A binder for this site on adenine phosphoribosyltransferase from Francisella tularensis has to satisfy several kinds of chemistry at once. An exposed strand offers backbone hydrogen bonds, while around it nonpolar side chains lie close to charged ones, so covering a greasy patch risks burying a charge without a partner.

Target sequence: MNLDFIKSKIAAVPDFPKPGIMFRDITPLLADPQGLRKTAEAMAQELKNKGIQPTIIAGTESRGFIFGVALAEVLGLGFVPVRKPGKLPRATYSVKYDLEYGSDSLEIHQDAFKVTDEVLVVDDLLATGGTAKATVDLIEKTQAKVAGLIFVMELDSLGGREVLAGYNVSALIKF

Starting minibinder, 73 residues: GEEELWRIARKIEKRYGVEIEVYEENGDAFVIVRLRNGGDFFLEFGKFDPESQEDIRFVAEVVVYVTEEKLRQ

Folding the sequences together gives this model.
Amino acid sequence: MNLDFIKSKIAAVPDFPKPGIMFRDITPLLADPQGLRKTAEAMAQELKNKGIQPTIIAGTESRGFIFGVALAEVLGLGFVPVRKPGKLPRATYSVKYDLEYGSDSLEIHQDAFKVTDEVLVVDDLLATGGTAKATVDLIEKTQAKVAGLIFVMELDSLGGREVLAGYNVSALIKF
Amino acid sequence: GEEELWRIARKIEKRYGVEIEVYEENGDAFVIVRLRNGGDFFLEFGKFDPESQEDIRFVAEVVVYVTEEKLRQ
């Protein structure tokens, strides 16, 4: 897979709309008729390169659904949603996590995984790692193992990899 | 400070139906705007003082402007 294509569909415009601002936009990637497929194929190749063999994909609402379902299709695996409170219809586990400006929580079905599952977490962006850590904590409440985490993009300066120390973390593009 | 930027972000979310995350690190601010169609964009502001009303207003104005431009597309 060619990461140059994916990078070309993420607009990066310095000094827009005003001096001192860096604008970055992934919507051209989503709008491209090959964008999701090529991104999912690049993620699949990254997993192969690292020897990560998940049995099932988990994605966090809402961007993790987009790329997580795309990757699950490429790998021939099932997909499990991690959602904000009150949106899942069966019994859930819940984890609360802190944001820089408050807190939020996430839920997963208690019956989402078999104990033998090796779960890959997928999202579009790794920033501070709070959402990703909460997702990992939910998966481990189900007794399944986390095979790794993969992201389309990482904001390197925000320390998300350190929050996820001990897990296999991959990002296709680092900023 | 930071509580005011969050308060403004919540108003923008409500008005435009988007999700916003705001981060401040080492005198920079990052604003991530997540659109309902599954797209997102983010802005990195250099030299941001969370105690400066001028900086807070500048961030808010830029976020509104770019959000409106993206929603028209």

All structures and binding effects here come from computation rather than measurement. Each mutant is compared with the parent, meaning the best design so far, and its swaps are carried forward only if it ranks higher.

Problem: What would you expect from changing leucine 35 to aspartate in the binder's second strand?

Solution: Expect weaker binding, likely. In the parent, the backbone of Leu35 hydrogen-bonds to target Arg63. An acid near that arginine might look attractive, but the mutant cannot be placed reliably on the target, so its contacts offer no explanation. Leu35 stays.

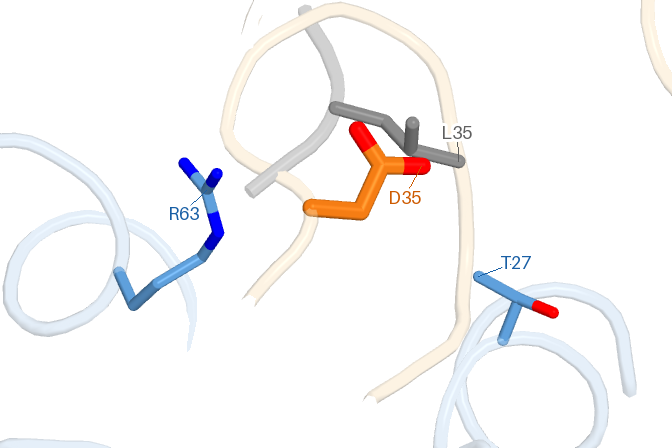
Leucine 35 to aspartate, overlaid on the parent's pose, with the old side chain gray, the new one orange, and target Thr27 and Arg63 blue. Dashes in these pictures mark polar contacts in a single prediction; the discussion ignores those that don't recur across predictions.

Problem: By your best estimate, does glycine 46 to lysine, in the binder's third strand, strengthen, weaken or preserve binding?

Solution: It strengthens it, by this prediction. Both residues make the same backbone hydrogen bond with target Gly20, and elsewhere binder Glu2 gains a hydrogen bond to target Tyr101. The local contacts do not explain the gain, though lysine may steady the strand better than flexible glycine. Lys46 joins the parent.

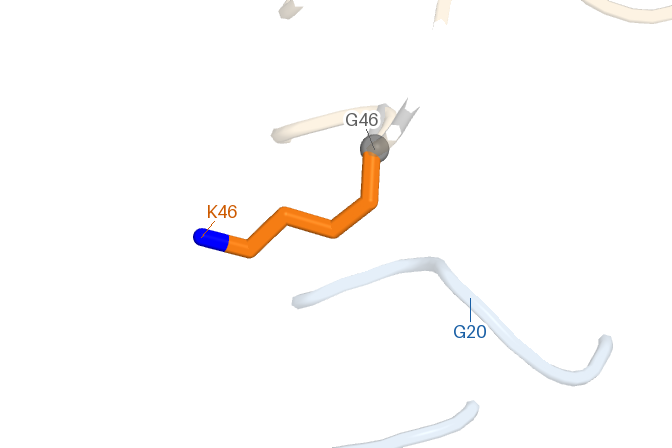
Glycine 46 to lysine, beside target Gly20.

Problem: Is the glutamate 44 to tyrosine mutant a stronger binder?

Solution: No, it is predicted to be far weaker. Glu44, in the binder's third strand, pairs backbone to backbone with target Met22, whereas the mutant finds no dependable binding position. Either the lost charge or the bulky ring could be responsible. Glu44 stays.

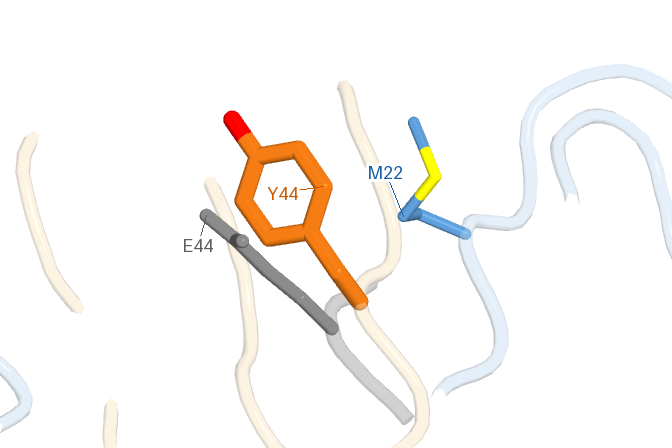
Glutamate 44 to tyrosine, beside target Met22.

Problem: Do valine 22 to tyrosine and phenylalanine 42 to tyrosine together make the binder weaker?

Solution: Not weaker, just about equivalent in the prediction. Binder position 22, in the first strand, only grazes target Glu100 either way. In the third strand, Tyr42 keeps the backbone bond and packing with target Arg24 but loses the packing on target Leu125 and Met153. Other contacts shift too, and the effects of the swaps cannot be separated. Neither is kept.

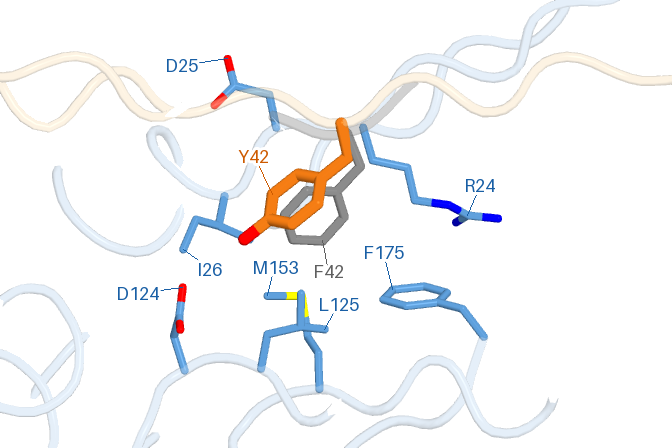
Phenylalanine 42 to tyrosine, among target residues including Arg24, Leu125 and Met153.

Problem: Does phenylalanine 42 to glutamate push the binder's affinity up or down?

Solution: Down, and the predicted fall is large. Binder Phe42 rests against target Arg24, Leu125 and Met153, while the mutant has no trustworthy bound arrangement. A carboxylate is probably costly to bury in this largely nonpolar spot, even with an arginine nearby. The parent stands.

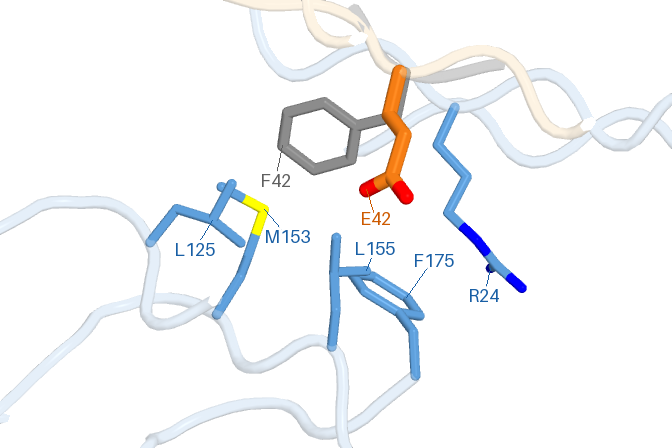
Phenylalanine 42 to glutamate, overlaid on the parent's pose, with target Arg24, Leu125, Met153, Leu155 and Phe175.

Problem: What would you expect from glutamate 2 to serine in the binder's first helix?

Solution: Expect roughly unchanged binding. Glu2 hydrogen-bonds to and lies against target Tyr101, but sits near the like charge of target Glu100. Serine hardly reaches either, so the lost attraction and the relieved repulsion may cancel. The swap is dropped.

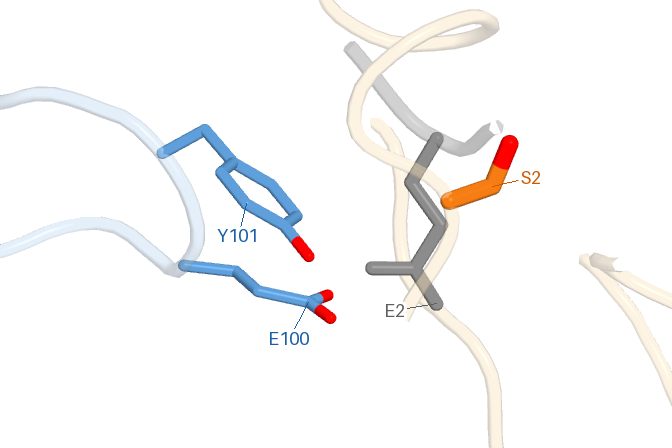
Glutamate 2 to serine, near target Glu100 and Tyr101.

Problem: Does tyrosine 23 to histidine, in the binder's first strand, strengthen, weaken or preserve binding?

Solution: It preserves it, by this prediction. The smaller ring still meets target Thr128 and Leu158 but no longer Ala127. Binder Ile32 picks up target Leu155, while binder Glu2 and Glu25 give up interactions, apparently an even trade. Tyr23 stays.

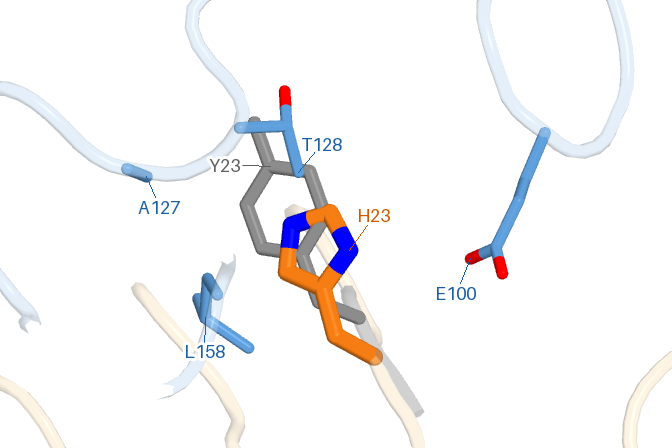
Tyrosine 23 to histidine, with target Glu100, Ala127, Thr128 and Leu158.

Problem: Is the tryptophan 6 to arginine mutant a stronger binder?

Solution: No, it is predicted to bind about as well. From the binder's first helix, both side chains lean on target Glu100 and Tyr101. Arginine adds a salt bridge to Glu100, but binder Glu2 loses its hold on Tyr101, which may offset the benefit. Trp6 stays.

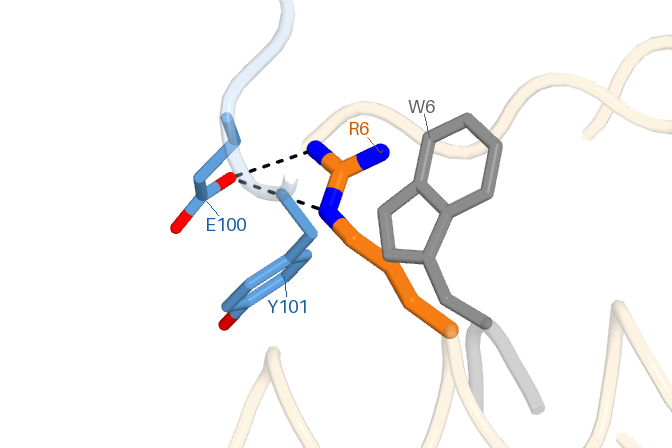
Tryptophan 6 to arginine, with target Glu100 and Tyr101.

Problem: Does phenylalanine 45 to tryptophan, in the third strand, make the binder weaker?

Solution: Yes, weaker as modelled. Both rings sit against target Ile21, so the contacts do not account for the loss. The larger indole may simply fit less comfortably. Phe45 stays.

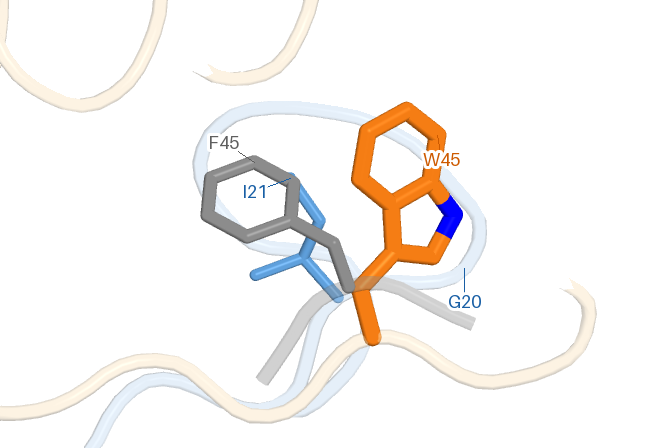
Phenylalanine 45 to tryptophan, beside target Gly20 and Ile21.

Problem: Do glutamate 2 to leucine and glutamate 25 to lysine together push the binder's affinity up or down?

Solution: Up, in the prediction. Binder Leu2 gives up target Tyr101 and settles against target Glu100 without charge repulsion. In the binder's first strand, position 25 leaves target Leu158 for Ser157, touching it and hydrogen-bonding to its backbone. Binder Asp40 also gains packing against target Arg63. Neither swap can be credited alone, and both enter the parent.

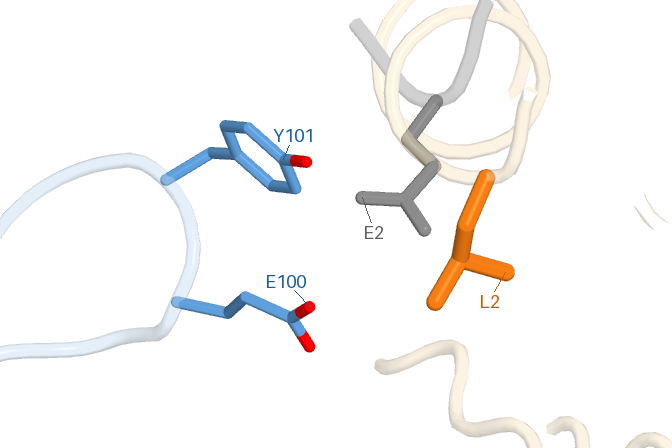
Glutamate 2 to leucine, near target Glu100 and Tyr101.

Problem: What would you expect from aspartate 40 to methionine in the binder's third strand?

Solution: Expect stronger binding, probably. Asp40 forms a salt bridge with target Arg63 but lies near the negative charge of target Asp124. Methionine keeps the backbone bond to target Ile26 and nestles against target Ile26, Leu125 and Met153. Filling this nonpolar patch and removing the repulsion seem to outweigh the lost bridge. Met40 is carried forward.

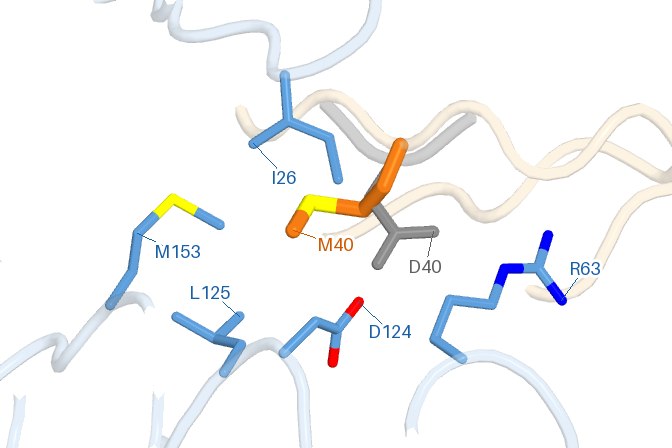
Aspartate 40 to methionine, among target Ile26, Arg63, Asp124, Leu125 and Met153.

Problem: Would you estimate that arginine 36 to glutamine, in a binder loop, strengthens, weakens or preserves binding?

Solution: It preserves it, as computed. Either residue merely brushes target Arg63, so the charge here probably matters little. Arg36 stays.

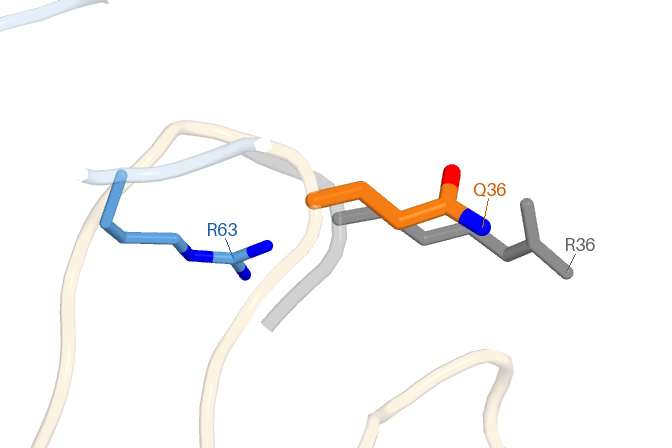
Arginine 36 to glutamine, near target Arg63.

Problem: Is the glutamate 44 to leucine mutant a stronger binder?

Solution: No, its predicted binding is far weaker. In this parent, Glu44 forms a salt bridge with target Arg24. Leucine keeps the backbone bond to target Met22 and adds packing there, but the bridge is gone. Binder Lys46 also loses its backbone bond to target Gly20, and binder Met40 its packing on target Ile26. Tyrosine fares badly too, in a parent without the bridge, so glutamate's value may extend beyond that ion pair. Glu44 stays.

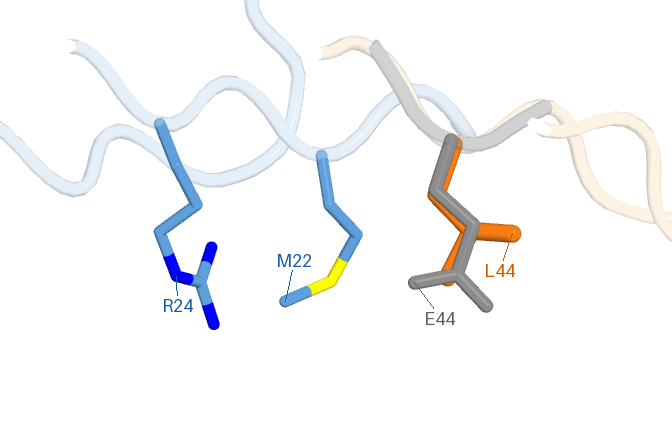
Glutamate 44 to leucine, with target Met22 and Arg24.

Problem: Does tyrosine 23 to histidine make the current parent a weaker binder?

Solution: Not weaker, just equivalent again, as modelled. Histidine retains target Thr128 and Leu158 while letting go of target Glu100, and binder Lys70 slips off target Phe23. Either ring appears adequate, and Tyr23 remains.

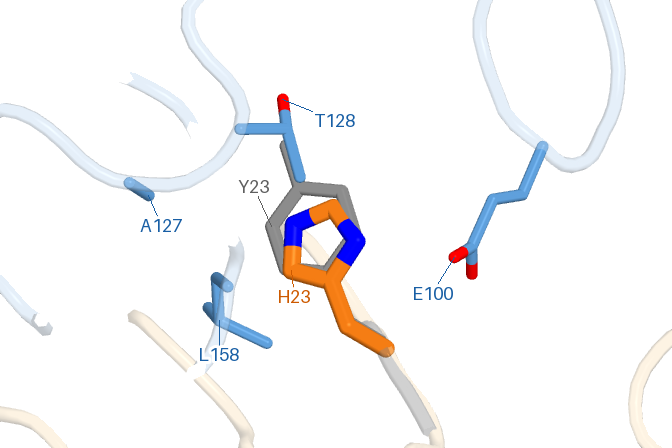
Tyrosine 23 to histidine, beside target Glu100, Ala127, Thr128 and Leu158.

Problem: Does leucine 43 to tryptophan, in the binder's third strand, push affinity up or down?

Solution: Far down, by prediction. Both side chains contact target Ile21 and Phe23, so the partners alone do not explain the drop. Tryptophan may be too bulky for the paired strands to sit well. Leu43 stays.

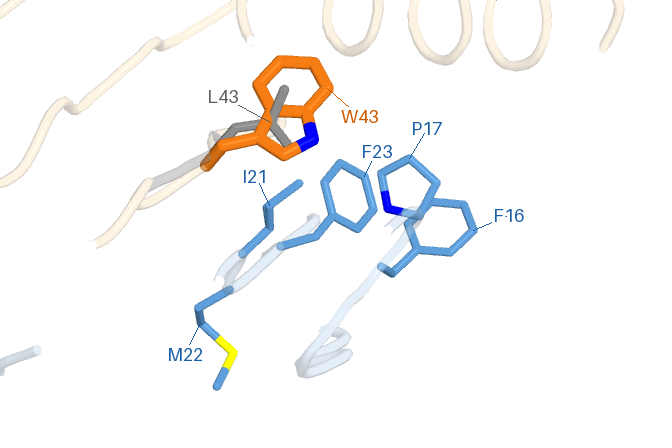
Leucine 43 to tryptophan, with target Phe16, Pro17, Ile21, Met22 and Phe23.

Problem: What would you expect from changing the binder's phenylalanine 42 to threonine?

Solution: Expect stronger binding, probably. Threonine keeps the backbone bond to target Arg24 but gives up the ring's packing on target Arg24, Met153, Leu155 and Phe175, so the contacts do not explain the gain. Threonine favors strand conformations and, unlike glutamate, brings no charge. Binder Met40 may also cover enough of the nonpolar patch to make a ring dispensable. Thr42 is kept.

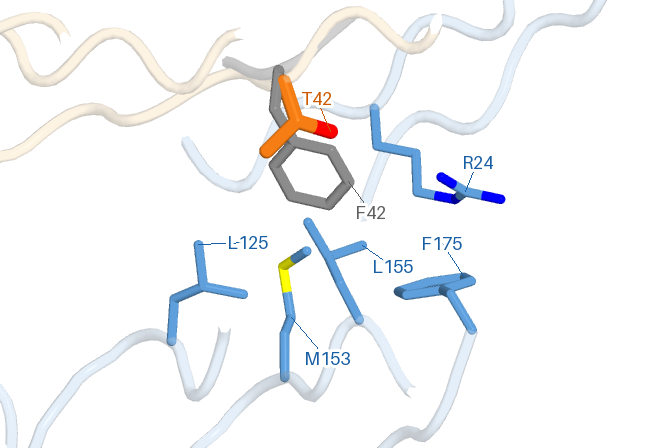
Phenylalanine 42 to threonine, with target Arg24, Leu125, Met153, Leu155 and Phe175.

The best design in the series combines glutamate 2 to leucine, glutamate 25 to lysine, aspartate 40 to methionine, phenylalanine 42 to threonine and glycine 46 to lysine. It ranks far above the start in predicted binding, and its interface is modelled with confidence.

Final sequence: GLEELWRIARKIEKRYGVEIEVYEKNGDAFVIVRLRNGGMFTLEFKKFDPESQEDIRFVAEVVVYVTEEKLRQ

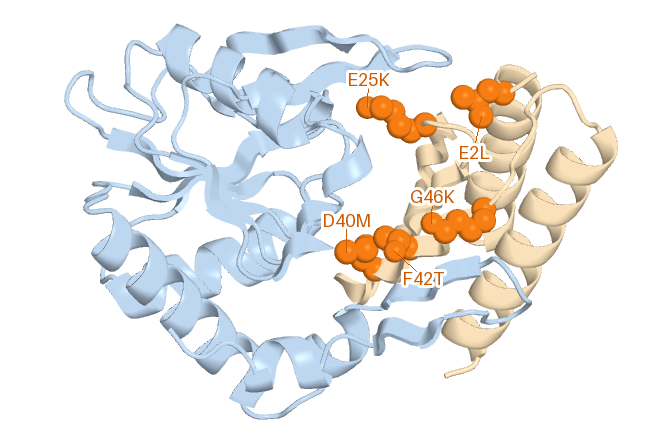
The whole final complex, with the target pale blue, the binder pale orange, and side chains that differ from the start as orange spheres.

The predictions favor a binder whose third strand pairs with the target's backbone, joining binder positions 40, 42, 44 and 46 to target Ile26, Arg24, Met22 and Gly20. Along that strand they prefer nonpolar methionine at 40, small uncharged threonine at 42 (at least alongside Met40), glutamate at 44 within reach of target Arg24, and lysine over glycine at 46. Binder Phe41, Leu43 and Phe45, together with the second helix, supply nonpolar cover for target Pro17, Ile21 and Phe23. Binder Glu19, Arg34 and Lys70 form salt bridges, though no mutant tests them.

Elsewhere on the binder, the predictions favor Leu2 and Lys25 as a pair and are indifferent to the swaps tried at 6, 23 and 36. They argue against an acid at 35, 40 or 42, against tryptophan at 43 or 45, and against trading Glu44 for a nonpolar or aromatic side chain.